# Changes to a minibinder against a YkgJ family cysteine cluster protein

The target is a YkgJ family cysteine cluster protein from Geobacteraceae.

Target sequence: MNDHQAWERGARLMAALHDRLPHGVRQQLGTVLADYRRHKGEMLALTLATGSGGICRACGGQCCQNGKYRFSGLDFLSLLEQQTPVPAPDFARKPFCPYGDADGCRMAAPFRPLDCVLFICDAIADRLEEPATHALARLEQELRQGVRRAEALLGQRLGQPLLLLAEHPDGTDLPRR

Starting binder sequence: SLYHEFKDILSRLRPLVKEMGVDLDENEIREVASYLVMLGRYPYTDAEKKAAIAKFYKEYKAQ

Predicted starting complex, target first:
């Protein structure tokens, strides 16, 4: 099964899951996802304040290379819940991220995968002052709690890559982090 | 951090690929590292890393 087929199967699994949620569960998930998107935006704002846009342009997006596994089932649900189109992945762009182009990431900041937001290279980390480092640590804790809350609400793993859902049809094969 | 896990895994994968004699280029090795980071079971043994290398070699080169 190629990457495109695995992606489409994972997307169908998540869409079906969302479609059958009881109304109250869907409402609670919406609250969790709103916080999830907000905390990601706060994290990105802190790393952008270091001049990360210029750093990443100069390095050529090294951290975005081979990023195909970073888009999770929960990240897909976040877009679906907001009725936001998922940017079509281009798996032929190897080794570049399937969600990128010449201008950078095609995902809007609130929808960027959690693992992209948490993947902070040394060049960016070395520019963080101590208060920002503490804020990032707290935001990471909030974001990981958000993933756990969403998984508890839906009774399954959501923080795993969308591509890997097709390899594990029962969706429960991997331990939580 | 995820970045440090990625660097650690990647640094060990390179000699293992060479030791195993499998034909994976640097970009393919980095993809194995990304896969292992995202599985969420860090740290990994050499046996686990070799299994992942073999998995990707079959998927990439078994055409």
């Amino acid at each position: 099964m190629n990457d495109h087929q695995a992606w489409e199967r994972g997307a169908r699994l998540m869409a079906a899951l969302h479609d059958r949620l009881p109304h109250g569960v869907r409402q609670q998930l919406g609250t969790v996802l709103a916080d999830y998107r907000r905390h990601k935006g706060e994290m990105l704002a802190l790393t952008l304040a270091t001049g990360s846009g210029g750093i990443c342009r100069a390095c050529g997006g090294q951290c975005c290379q081979n990023g195909k596994y970073r888009f999770s089932g929960l990240d897909f649900l976040s877009l679906l819940e907001q009725q936001t189109p998922v940017p079509a992945p281009d798996f032929a762009r190897k080794p570049f991220c399937p969600y990128g182009d010449a201008d950078g990431c095609r995902m809007a900041a609130p929808f960027r995968p959690l693992d992209c937001v948490l993947f902070i290279c040394d060049a960016i980390a070395d520019r963080l002052e101590e208060p920002a480092t503490h804020a990032l640590a707290r935001l990471e804790q909030e974001l990981r709690q958000g993933v756990r809350r969403a998984e508890a609400l839906l009774g399954q793993r959501l923080g795993q890559p969308l591509l890997l859902l097709a390899e594990h049809p029962d969706g429960t094969d991997l331990p939580r982090r | 951090s995820l970045y440090h896990e990625f660097k650690d895994i990647l640094s060990r994968l390179r000699p293992l690929v060479k030791e195993m004699g499998v034909d994976l280029d640097e970009n393919e090795i980095r993809e194995v590292a990304s896969y292992l980071v995202m599985l969420g079971r860090y740290p990994y043994t050499d046996a686990e890393k070799k299994a992942a290398i073999a998995k990707f070699y079959k998927e990439y080169k078994a055409q």

All structures and shifts in binding described here are computed by a model rather than measured.

## The second and third helices

The first mutant changes binder glutamate 59 to lysine and is predicted to bind more tightly than the starting design. Glu59, on the third helix, lies near the target's Glu167, another negative charge. Lys59 instead forms a salt bridge with target Asp3. Trading repulsion for attraction plausibly outweighs both its nearness to target Lys68 and the loss of a salt bridge between binder Glu31 and target Lys94. This mutant becomes the baseline.

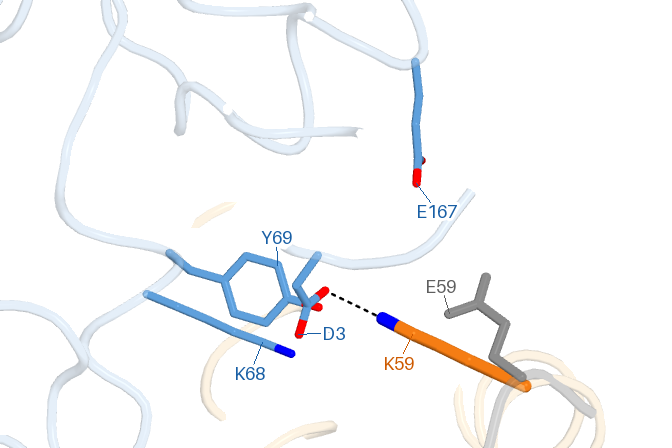
Glutamate 59 to lysine, with the old side chain in gray, the new one in orange, and target Asp3, Lys68, Tyr69 and Glu167 in blue. The close-ups each come from a single predicted structure, whose polar contacts are dashed; only those that persist from model to model count as bonds in the text.

Changing methionine 38 to glycine, in the second helix, is predicted to boost binding. Met38 rests against target Tyr69, Arg70, Asp115 and Pro161, and its backbone hydrogen bonds to Arg177. Gly38 only grazes this surface, and binder Ser34 loses its hydrogen bond to the backbone of target Asn66. These losses do not explain the gain, although methionine may crowd the site. Gly38 is carried forward.

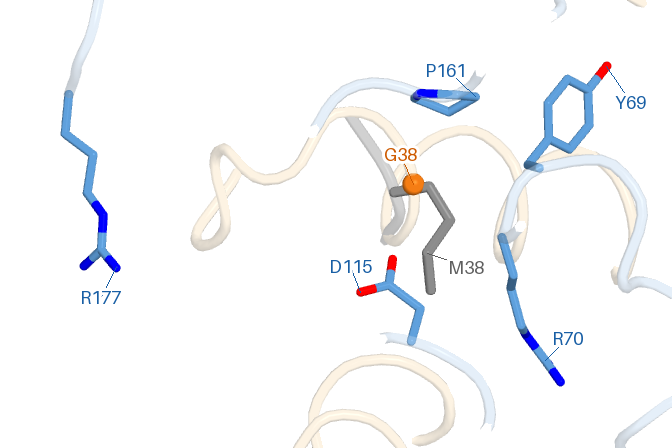
Methionine 38 to glycine, with target Tyr69, Arg70, Asp115, Pro161 and Arg177.

## The first two helices and the loop after them

With leucine 2 changed to tryptophan and arginine 41 to leucine, predicted binding is far weaker. Leu2, on the first helix, sits against target Asp115, Leu118 and Phe119. Trp2 exchanges Leu118 for Arg70 and hydrogen bonds to the Asp115 backbone, while loop position 41 stays peripheral. The binder shifts: its Arg30 gains a hydrogen bond to target Gln65, but its Tyr3 loses contact with target Ile120, Cys121 and Asp122. The bulky indole may displace the first helix, though neither change is tested alone. Both are dropped.

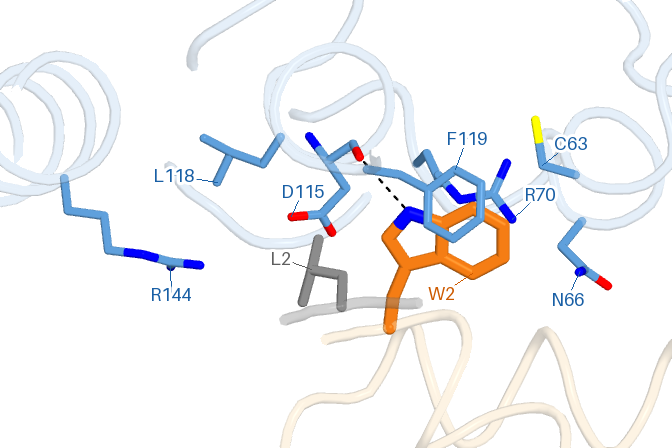
Leucine 2 to tryptophan, with target residues including Arg70, Asp115, Leu118 and Phe119.

Changing glutamate 31 to leucine leaves predicted binding about the same. On the second helix, Glu31 forms a salt bridge with target Lys68 and a hydrogen bond with Tyr69. Leucine can make neither, but lies against both residues and Asn66. Binder Ser34 regains its bond to the target's Asn66 backbone, while binder Tyr60 loses one to target Lys94. Gains and losses appear to cancel, and Glu31 stays.

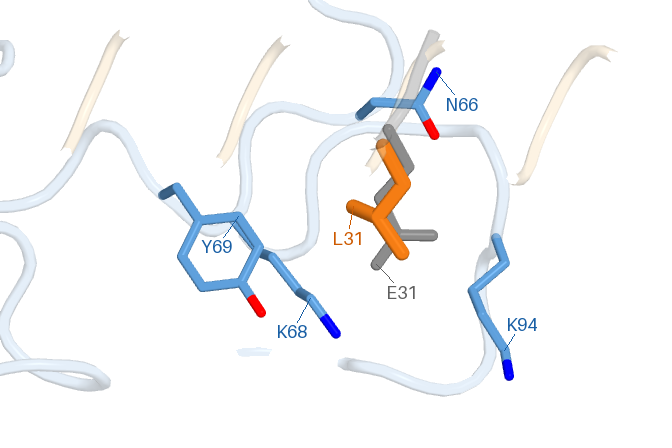
Glutamate 31 to leucine, beside target Asn66, Lys68, Tyr69 and Lys94.

A mutant combining leucine 2 to phenylalanine with arginine 30 to isoleucine scores below the baseline and is set aside. Phe2 meets the same target residues as leucine, and Ile30, like the arginine, only brushes the area around target Asn66. Binder Tyr35 gains a hydrogen bond to target Asp173, while binder Glu31 approaches the like charge of target Asp3. The contacts do not clearly account for the decline or assign it to either change.

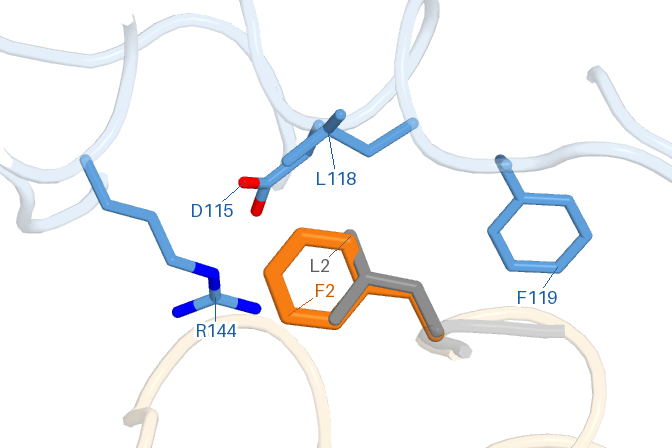
Leucine 2 to phenylalanine, with target Asp115, Leu118, Phe119 and Arg144.

Predicted binding is stronger when arginine 41 is changed to glycine. Arg41 makes only glancing contact with target Leu174, Pro175 and Arg177, and Gly41 just skims Pro175. Elsewhere, binder Arg30 gains a hydrogen bond to target Gln65, although binder Glu31 draws near target Asp3. Glycine may let the loop turn more easily, and removing a positive charge near target Arg177 could also help. Gly41 joins the baseline.

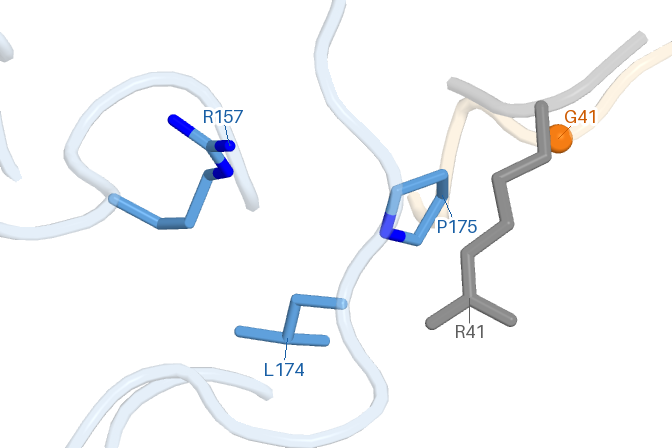
Arginine 41 to glycine, near target Arg157, Leu174 and Pro175.

Together, tyrosine 3 to phenylalanine and glycine 38 to leucine are predicted to diminish binding. Phe3 keeps the tyrosine's contacts with target Cys63 and Phe119 through Asp122, while Leu38 fills the space beside target Tyr69, Arg70 and Asp115. Binder Lys59 switches from target Asp3 to Glu167, and binder Tyr60 engages Asp3. A cost for bulk at position 38 would fit the methionine result, but the missing Tyr3 hydroxyl may also matter. Neither change is kept.

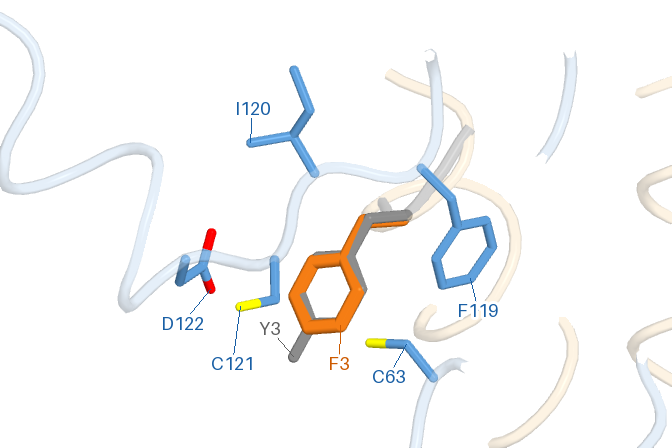
Tyrosine 3 to phenylalanine, against target Cys63, Phe119, Ile120, Cys121 and Asp122.

## Aromatic positions and the binder's C-terminal end

The change of tyrosine 57 to phenylalanine scores level with the baseline and is not adopted. Neither ring at this third-helix position has a lasting contact with the target, so the hydroxyl seems to add nothing to the interface.

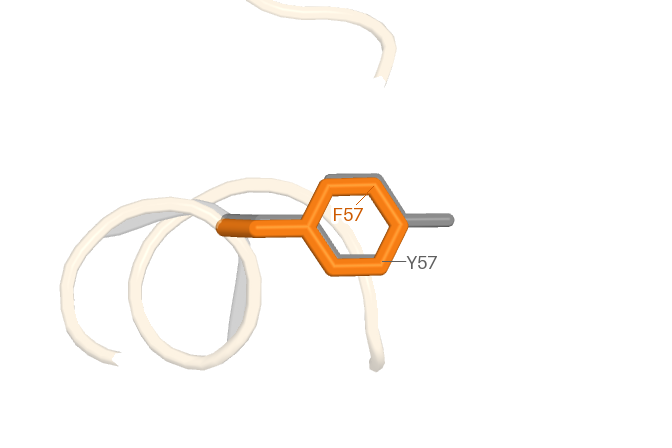
Tyrosine 57 to phenylalanine, with no target residue close enough to draw.

Changing phenylalanine 56 to histidine has little effect on predicted binding. Phe56 leans on target Tyr69, whereas His56 hydrogen bonds to it. Tyrosine offers both a ring and a hydroxyl, which may let it accept either partner. The baseline retains Phe56.

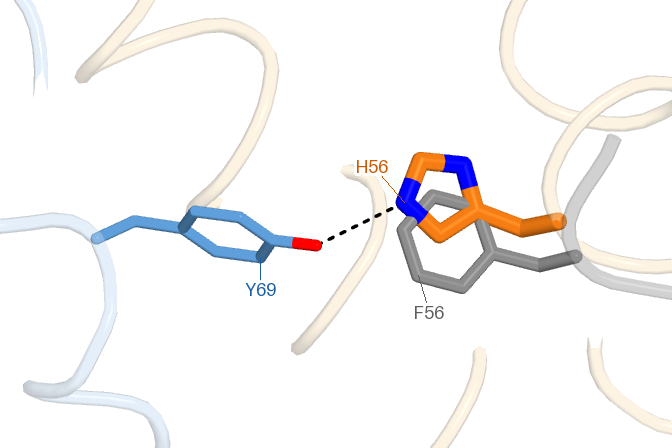
Phenylalanine 56 to histidine, next to target Tyr69.

On the first helix, the phenylalanine 6 to tryptophan mutant is predicted to bind about as tightly as the baseline. Both rings lie against target Phe119, and the larger one finds no further partner. Binder Glu31 settles against target Tyr69 and away from Asp3, without evident benefit. Phe6 remains.

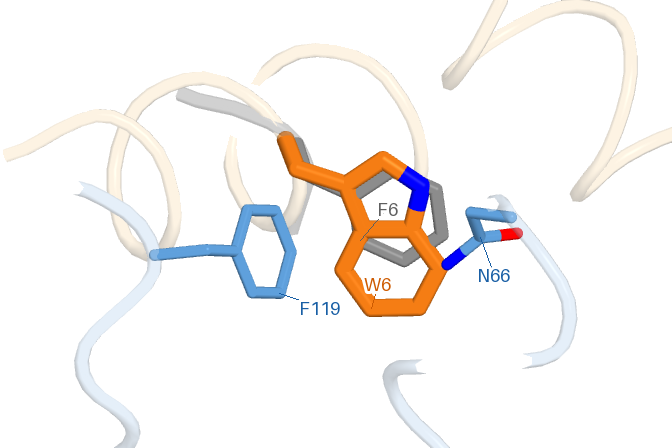
Phenylalanine 6 to tryptophan, with target Asn66 and Phe119.

Pairing serine 34 to glycine with alanine 62 to leucine makes no appreciable difference to predicted binding. Ser34, on the second helix, lightly contacts target Gln65, Asn66 and Tyr69, of which Gly34 reaches only Tyr69. Position 62, in the binder's tail, has no steady partner before or after. Binder Arg30 loses its bond to target Gln65, apparently at little cost. The baseline is unchanged.

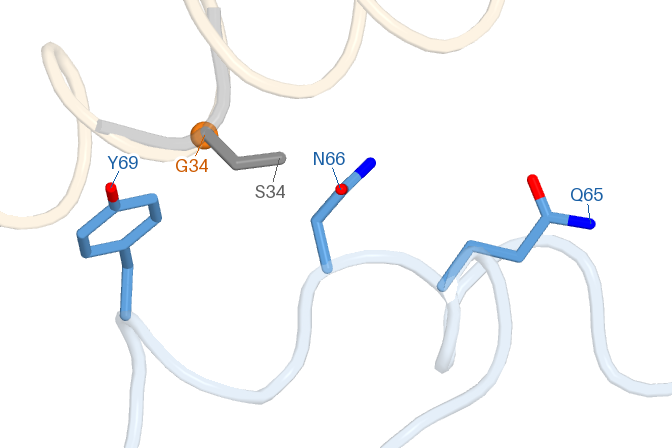
Serine 34 to glycine, near target Gln65, Asn66 and Tyr69.

On its own, alanine 62 to leucine also scores on a par with the baseline and is not kept. Neither side chain holds a contact with the target. This suggests that Gly34 is also close to neutral in the preceding pair.

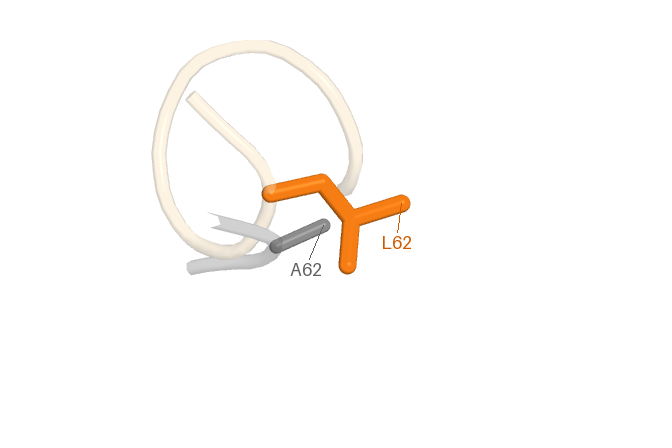
Alanine 62 to leucine, with no target residue near enough to show.

Predicted binding holds steady when phenylalanine 6 is changed to tyrosine. The ring still meets target Phe119, although binder Arg30 again loses its bond to target Gln65. All three aromatic residues tried here seem to supply an equivalent contact, and the baseline keeps phenylalanine.

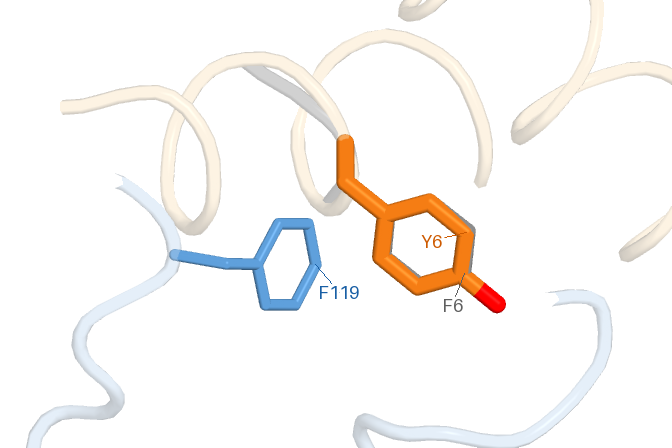
Phenylalanine 6 to tyrosine, against target Phe119.

## Polar and hydrophobic contacts along the three helices

The change of asparagine 27 to aspartate, in the second helix, is neutral for predicted binding. These similarly shaped side chains both rest on target Pro95, and the new charge gains no salt bridge. Binder Ser34 makes closer contact with target Asn66, to no clear effect. Asn27 stays.

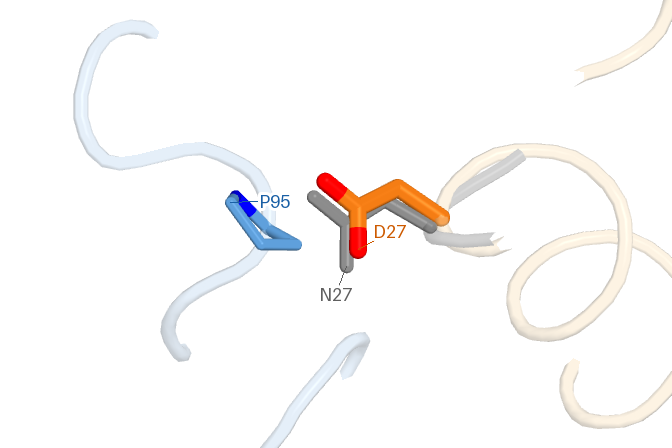
Asparagine 27 to aspartate, beside target Pro95.

A mutant changing arginine 30 to histidine scores much like the baseline. Arg30 hydrogen bonds to target Gln65, whereas His30 lies against Gln65 and bonds to the neighboring Asn66. One polar contact appears to stand in for the other, and arginine is retained.

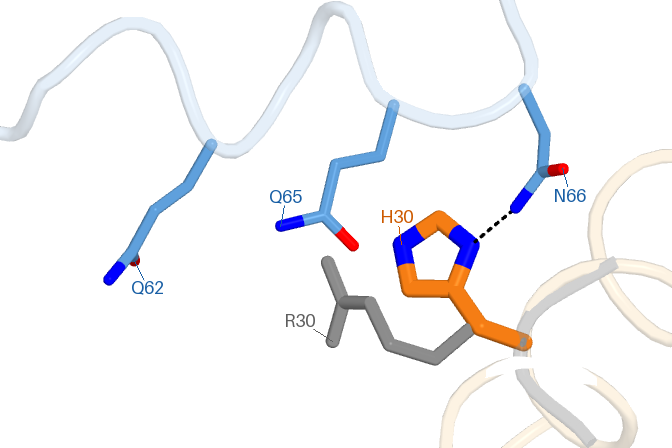
Arginine 30 to histidine, with target Gln62, Gln65 and Asn66.

With leucine 39 changed to tyrosine and phenylalanine 56 to tyrosine, the binder is predicted to bind more tightly. Leu39, on the second helix, contacts target Leu164 and Pro175 and makes a backbone hydrogen bond to Gln160. Tyr39 keeps these and also reaches Leu174. Tyr56 gives up the phenylalanine's contact with target Tyr69 and only grazes Lys94, while binder Ser34 settles against Tyr69. Binder Lys59 moves its salt bridge from target Asp3 to Glu167, escaping the like charge of Lys68, and binder Tyr60 gains a hydrogen bond to Asp3. Fuller cover of the hydrophobic patch and better charge pairing may both contribute, but neither change is isolated. Both enter the baseline.

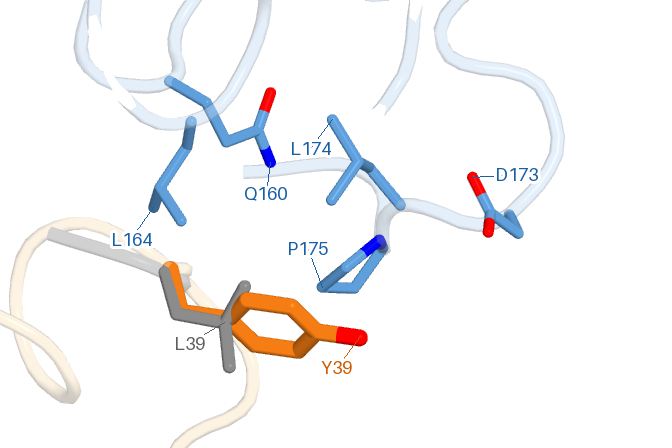
Leucine 39 to tyrosine, with target Gln160, Leu164, Asp173, Leu174 and Pro175.

Changing lysine 7 to valine, on the first helix, leaves predicted binding essentially unaltered. Lys7 forms a salt bridge with target Asp122, while Val7 has no lasting contact. The bridge seems to contribute little, perhaps because binder Tyr3 and His4 also engage Asp122. The change is not carried forward.

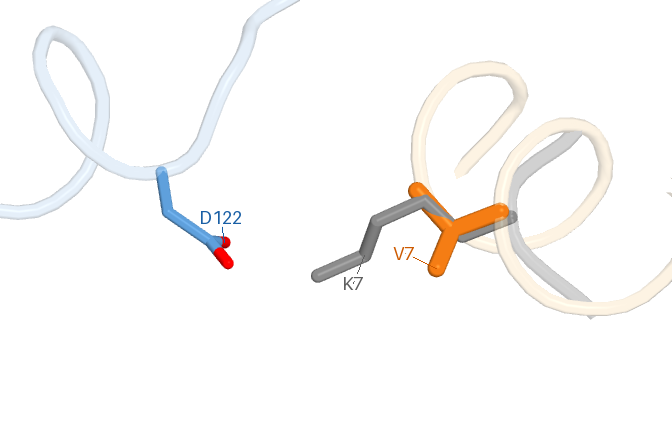
Lysine 7 to valine, near target Asp122.

## The interface as a whole

The best design combines methionine 38 to glycine, leucine 39 to tyrosine, arginine 41 to glycine, phenylalanine 56 to tyrosine and glutamate 59 to lysine. It is predicted to bind far more tightly than the starting design, and its interface is modelled with confidence.

Final binder sequence: SLYHEFKDILSRLRPLVKEMGVDLDENEIREVASYLVGYGGYPYTDAEKKAAIAKYYKKYKAQ

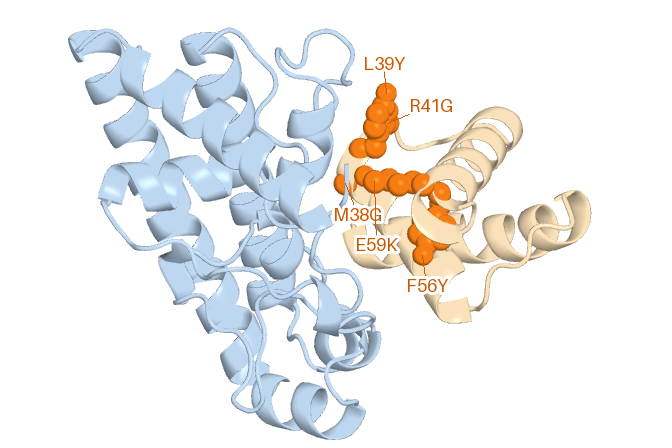
The final complex, with the target in pale blue, the binder in pale orange and the side chains that differ from the start as orange spheres.

The predictions favor a first helix that gathers Leu2, Tyr3 and an aromatic residue at position 6 around target Phe119, with Tyr3 also covering target Cys63 and Ile120 through Asp122. On the second helix, Tyr35 and Tyr39 cover the target's Tyr69, Leu164, Leu174 and Pro175, though the advantage of Tyr39 is seen only alongside Tyr56. Glycine is preferred at binder positions 38 and 41, and lysine at 59, where it can pair with target Asp3 or Glu167. Binder positions 7, 27, 30, 31, 34, 57 and 62 each tolerate a substitution without predicted gain.

The predictions disfavor a negative charge at binder position 59 and, most likely, a bulky side chain at 38. Large aromatic residues at position 2 also look best avoided, although they are tested only in combination with other changes.